Substitutions in an antibody Fv against HPr

The target was the phosphocarrier protein HPr from Spiroplasma: MASFKAVIADPVGMHARPAALIVGEAGKYQSDITIFSGGKTGNLKSIMTIIALGIHQGAKVEIVASGADEESAIAGIEKVMKDNKVI

Starting Fv, with its heavy chain (HC) and light chain (LC) each numbered sequentially: VH: QVQLVQSGAEVKKPGSSVKVSCKASGYTFTDYFISWVRQAPGQGLEYLGIILPEYDFTNYNEKFKGRVTITADKSTSTAYMELSSLRSEDTAVYYCAREDVDFYSGNLVKGVWGQGTMVTVSS VL: DVVMTQSPLSLPVTLGQPASISCRSSQSFELSVGGDLLYWFQQRPGQSPRRLIYKISTLDSGVPDRFSGSGSGTDFTLKISRVEAEDVGVYYCMQIVDDTFTFGQGTKLEIK

The two are predicted to dock like this:
Amino acid sequence: MASFKAVIADPVGMHARPAALIVGEAGKYQSDITIFSGGKTGNLKSIMTIIALGIHQGAKVEIVASGADEESAIAGIEKVMKDNKVI
Amino acid sequence: QVQLVQSGAEVKKPGSSVKVSCKASGYTFTDYFISWVRQAPGQGLEYLGIILPEYDFTNYNEKFKGRVTITADKSTSTAYMELSSLRSEDTAVYYCAREDVDFYSGNLVKGVWGQGTMVTVSS
Amino acid sequence: DVVMTQSPLSLPVTLGQPASISCRSSQSFELSVGGDLLYWFQQRPGQSPRRLIYKISTLDSGVPDRFSGSGSGTDFTLKISRVEAEDVGVYYCMQIVDDTFTFGQGTKLEIK
């Protein structure tokens, strides 16, 4: 099990383009990937779930991967989020 | 006014394919998911799949995976559902629906359904 | 796979009386945001379905306030406080989990 915590910096939060980028990256991995925010969880591979979480700028999130490629998944997702200033 | 207008009724033979169109108007086509649902005569609703046209992001009901293909043409604001290897039990009304969440804003909007397309599969 | 089970499947009601329709999910999603993505649809005879309620209890615009939704976990309920003639049709619950839509079997509401 691998994870990281972050604070959302993007002004639109986890909507629109940021959500599409992160869900797209998560889909590359075989691991189960969960995002935790505001006492709710969601499958990071599900675009409708991520939009429904309503994650806004300043929200604290934790992303957890569990599976054979869990370390690669966490590294890839964190990089996509940092490179696109989501975090 | 938001509208989804579907192609006309089809009669097909077993083993063939059908492609149903769903033309959207009155809103920004790429901002919303389009879902496909069917209803056999006298039966309930059954989900086929969704598409987000901006990214061609799709998800399919596992029951139909391998037989259903959902696509979108952004230039004509039209979604398509193709079902292959047709059987008599595929006889149904096929609906497209615009989903209730604006992908870009996260705001909830009224869902809209197409008028339905009757597909009859008979020998 | 998630299964949504409605009861009753047939609901004859006297005009002006209340009606209640139950929907049960085979799995609980309480901690997941997917547990909030529960919907009710109405399909009048010969028409396309229309959404009545989203996120368990929120009425869609233009839906009369005699409709209400409630529930959590695996158990959800649609209520009509006073049935009117225009309420005849089939009612479906639906839950979205991981971009998959799962409908209940439907409940046919009739005036007796």

All structures and outcomes here were computed from a structural model, so they are plausible predictions that no measurement has verified.

The first variant, HC F33→M in CDR-H1, ranked about the same as the starting design. The phenylalanine had rested against the target's helical residues I47 and M48, and methionine reached them too. A flexible nonpolar chain could apparently stand in for the ring. The starting design remained the running best.

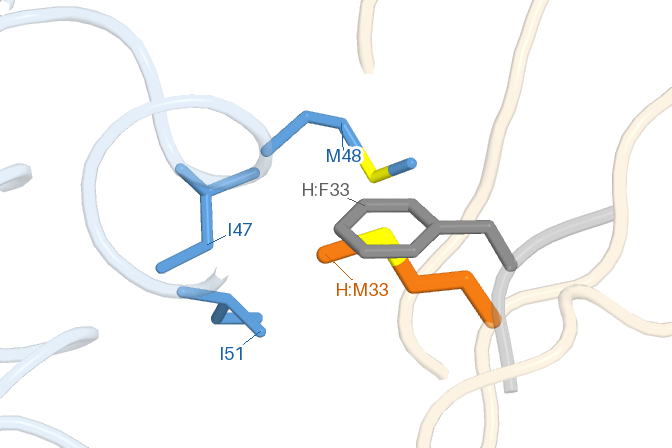
HC F33→M, with the old side chain in gray, the new one in orange, and target I47, M48 and I51 in blue. These views use one predicted model apiece and draw its polar contacts as dashes; only those that persist from model to model count as bonds in the text.

HC F103→Y, in CDR-H3, left predicted affinity essentially unchanged. Phenylalanine had packed against target A16, I47 and I51 and shared a backbone hydrogen bond with A16. Tyrosine kept all this and added hydrogen bonds to the backbone of target A16 and A20. These may only have repaid the cost of taking the hydroxyl out of water, and the substitution was not kept.

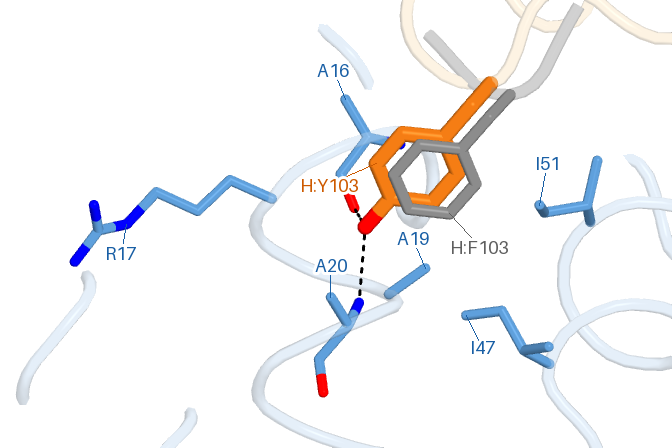
HC F103→Y among target A16, A20, I47 and I51.

LC D99→F, in CDR-L3, was predicted to diminish binding sharply. The aspartate had lain against target S46 and M48, hydrogen bonding to S46 and to the backbone of I47 and M48. These residues sit where a loop enters a helix, and the exposed backbone amides at such a site suit a carboxylate. With phenylalanine the complex could not be placed reliably, plausibly because the bulky ring could not accept those bonds. Aspartate stayed.

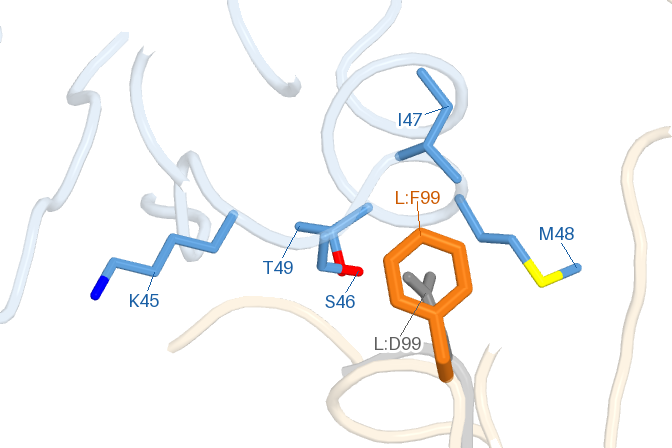
LC D99→F, overlaid on the earlier design's pose beside target S46, I47 and M48.

With HC Y104→D in CDR-H3, the design ranked level with the running best. Tyrosine had touched target A16, whereas aspartate found no lasting partner, and the backbone bond from HC F103 to A16 also disappeared. Neither contact seemed to matter much, and the variant was set aside.

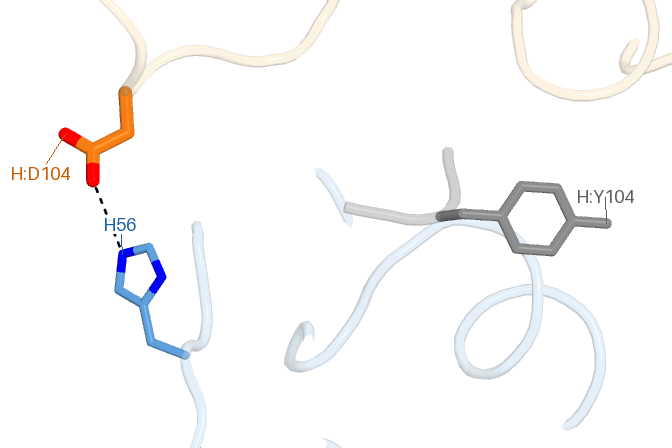
HC Y104→D near target H56, with the old binder overlaid on the new pose.

LC L31→F, in CDR-L1, made no appreciable difference to predicted binding and was not adopted. Both residues met target T41 through a backbone-to-backbone hydrogen bond, and the larger side chain gained no contact. The backbone bond between HC F103 and target A16 was again lost without evident cost.

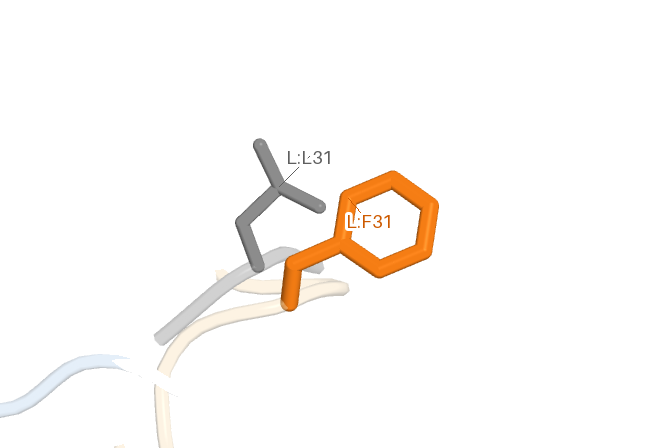
LC L31→F, with no target residue near enough to be drawn.

HC F103→S ranked alongside the running best, which stayed in place. Serine preserved the backbone bond to target A16 but gave up the ring's packing against A16, I47 and I51. That so much nonpolar surface could go suggested that this side chain contributed little, however well placed it looked.

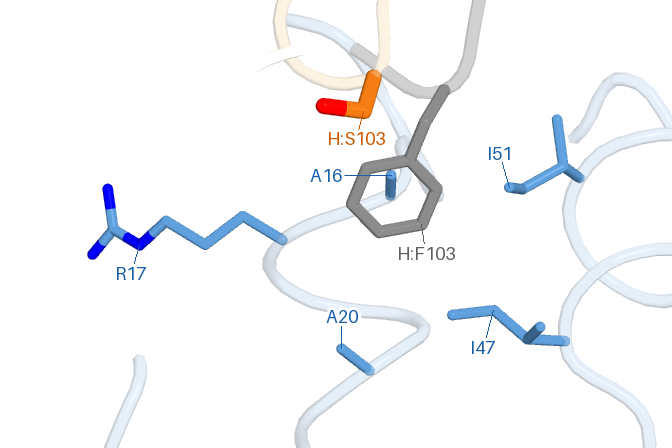
HC F103→S with target A16, I47 and I51.

Predicted affinity was far lower with LC D99→V, and the variant was dropped. The model found no dependable binding arrangement. Valine is close to aspartate in size but has no side-chain acceptor for target S46 or the adjoining backbone, so lost hydrogen bonding explained both this result and the phenylalanine one better than bulk alone.

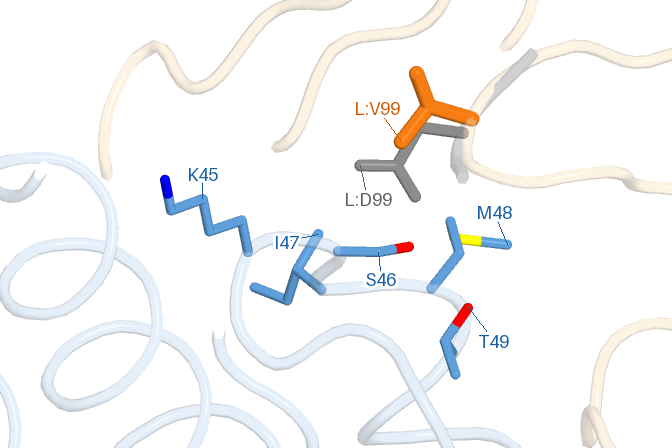
LC D99→V beside target S46, I47 and M48.

LC F101→L, in CDR-L3, ranked neither better nor worse. Leucine leaned on target M48 as phenylalanine had, suggesting that the contact did not require an aromatic ring. The starting design was still the running best.

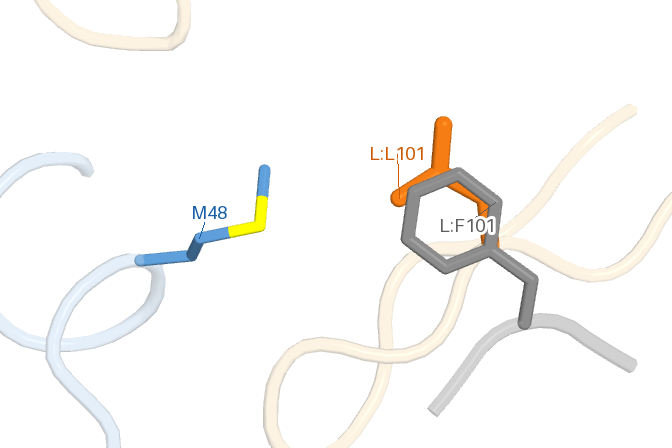
LC F101→L next to target M48.

The next variant paired HC E99→D with HC F103→W, both in CDR-H3, and its predicted affinity was about the same. Glutamate had only grazed target M48, and the shorter aspartate made no stable contact. Tryptophan lay against target H15, A16 and I51, losing the I47 contact and the backbone bond to A16, while LC D98 stopped packing against target N43. The rearrangement brought no net gain, and neither substitution was retained.

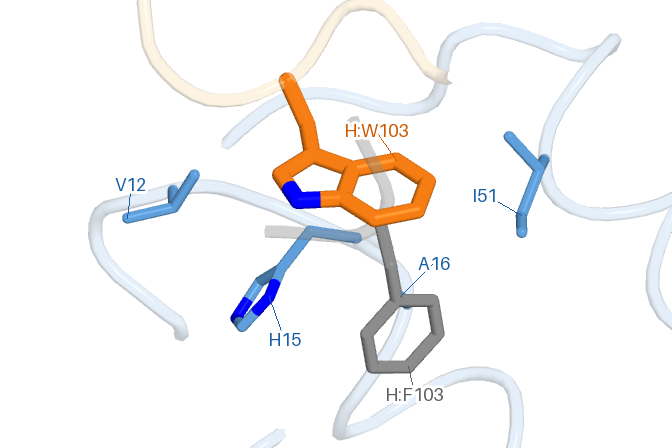
HC F103→W with target V12, H15, A16 and I51, the old binder overlaid on the new pose.

HC F103→L had little effect on the ranking and was left behind. Leucine held the backbone bond to target A16 and the packing against A16 and I51, but did not reach I47. LC D98 again lost its packing against target N43. HC position 103 had now tolerated aromatic, aliphatic and small polar side chains alike.

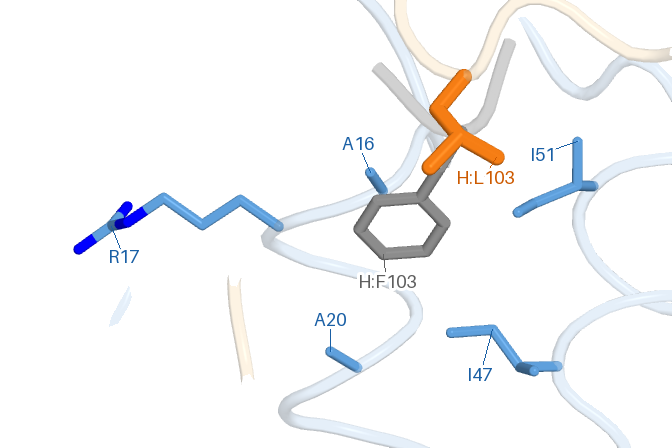
HC F103→L among target A16, I47 and I51.

For LC L31→T, predicted binding held steady and the running best did not change. Leucine's backbone bond to target T41 gave way to a glancing contact with K40 and T41. This particular bond to the target strand therefore appeared dispensable.

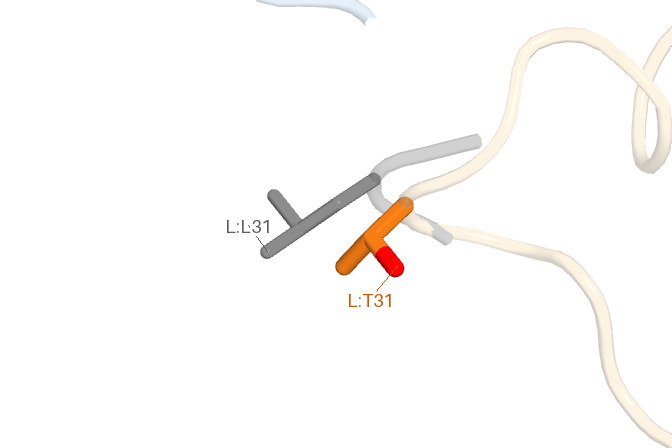
LC L31→T, with no target residue within drawing distance.

Together, LC L31→G and LC F101→L were predicted to boost binding, and this variant became the running best. Glycine kept the backbone bond to target T41, while LC L101 no longer made the steady M48 contact that phenylalanine had. These contacts did not explain the gain. Since LC F101→L alone had been neutral, the glycine or the combination was probably responsible. Glycine permits unusual backbone angles and may have eased the fit of CDR-L1, but it was never tested alone.

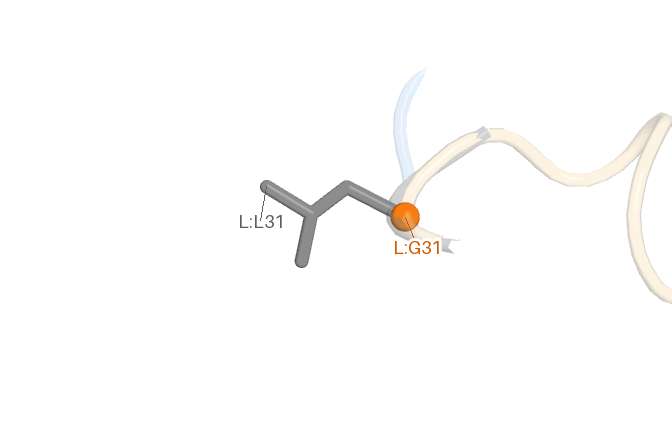
LC L31→G, with no target residue close enough to show.

On this background, HC Y104→W with LC D98→H in CDR-L3 ranked far worse. In the running best, HC Y104 had no persistent target contact, while LC D98 hydrogen bonded to target N43 and packed against it. The variant gave no trustworthy pose and was discarded. Disturbing the N43 contact or crowding the interface with tryptophan could each have contributed, and the effects could not be separated.

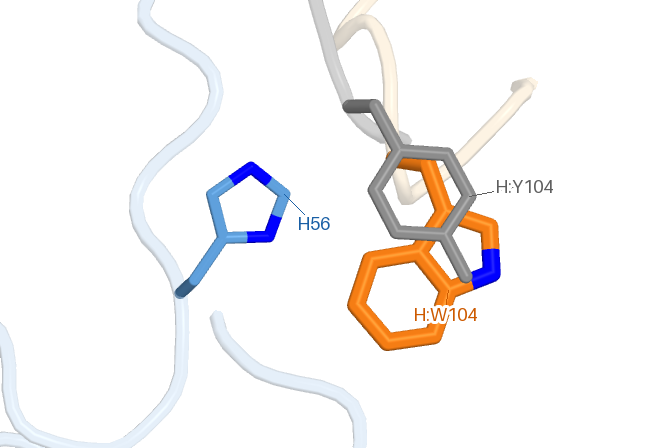
HC Y104→W near target H56.

Combining LC S32→T in CDR-L1 with LC D99→S lowered predicted affinity greatly, and neither was kept. LC S32 had only brushed target K40 and T41, whereas LC D99 had bonded to S46 and the backbone of I47 and M48. The new complex could not be modelled with confidence. Given the earlier replacements of LC D99, losing the carboxylate was the likelier cause, although a share for the threonine could not be excluded.

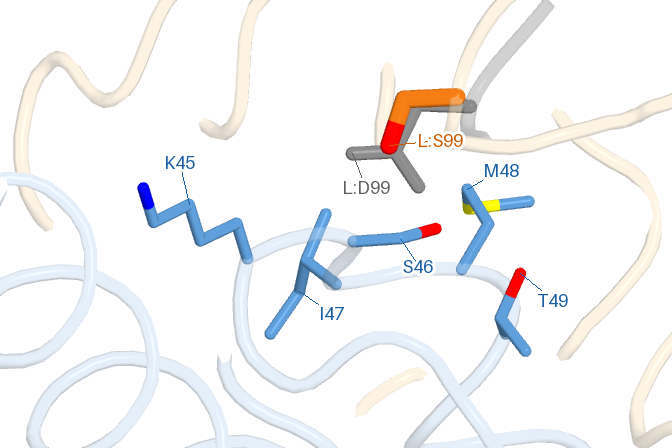
LC D99→S beside target S46, I47 and M48.

HC E99→I ranked better and was carried into the running best. Isoleucine, like glutamate, made only marginal contact with target M48, so no new contact accounted for the improvement. Removing a charge beside a nonpolar patch may have reduced the cost of burying it. This would fit the lack of gain in the earlier double variant containing HC E99→D, which kept the charge.

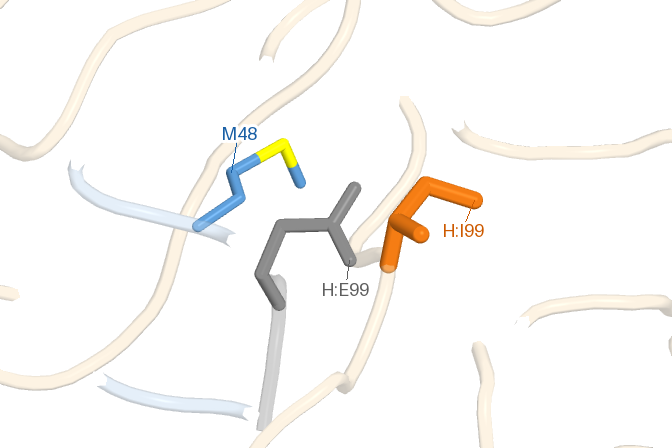
HC E99→I next to target M48.

LC V33→E, in CDR-L1, was predicted to diminish binding severely and was rejected. Valine had nestled against target T49, A52 and L53 on a helix while its backbone bonded to T41. Glutamate kept that bond but lost the packing. The bond from LC G31 to target T41 and the packing of LC D98 against N43 went too. A charged group probably suited this largely nonpolar surface poorly and unsettled the neighboring loops.

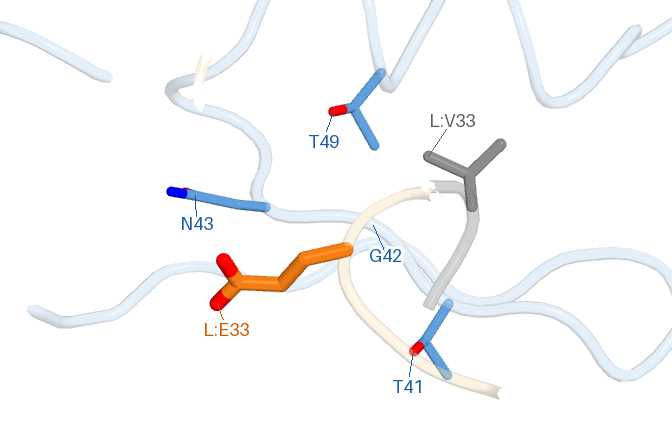
LC V33→E with target T41, G42, N43 and T49, the old binder overlaid on the new pose.

The best design overall carried HC E99→I, LC L31→G and LC F101→L. It ranked far better than the start, and its interface was predicted with moderate confidence.

Final sequence: VH: QVQLVQSGAEVKKPGSSVKVSCKASGYTFTDYFISWVRQAPGQGLEYLGIILPEYDFTNYNEKFKGRVTITADKSTSTAYMELSSLRSEDTAVYYCARIDVDFYSGNLVKGVWGQGTMVTVSS VL: DVVMTQSPLSLPVTLGQPASISCRSSQSFEGSVGGDLLYWFQQRPGQSPRRLIYKISTLDSGVPDRFSGSGSGTDFTLKISRVEAEDVGVYYCMQIVDDTLTFGQGTKLEIK

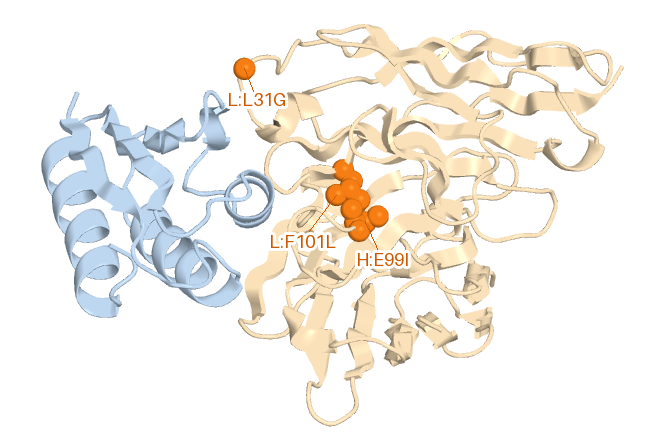
The whole final complex, with the target in pale blue, the binder in pale orange, and side chains that differ from the start as orange spheres.

The predictions favored a binder that covered the target's nonpolar helical surface and held its polar rim. The clearest preferences were aspartate at LC 99, bonding to target S46 and the backbone at the start of the helix, and a nonpolar side chain such as valine at LC 33, against target T49, A52 and L53. In the final model, HC F33, I50, F57 and V101 and LC I96 and L37 covered target I47, M48, I51 and A52, while HC Y55 lay against R17 and A20. At the rim, the CDR-L1 backbone bonded to target T41, LC D36 formed a salt bridge with K40, and LC D98 met N43. Most of these supporting positions were never varied.

The predictions also favored isoleucine over glutamate at HC 99, and glycine at LC 31 together with leucine at LC 101. HC 33 accepted methionine, and HC 103 tolerated every side chain tried. The changes to avoid were replacing the carboxylate at LC 99, placing one at LC 33, and combining tryptophan at HC 104 with histidine at LC 98.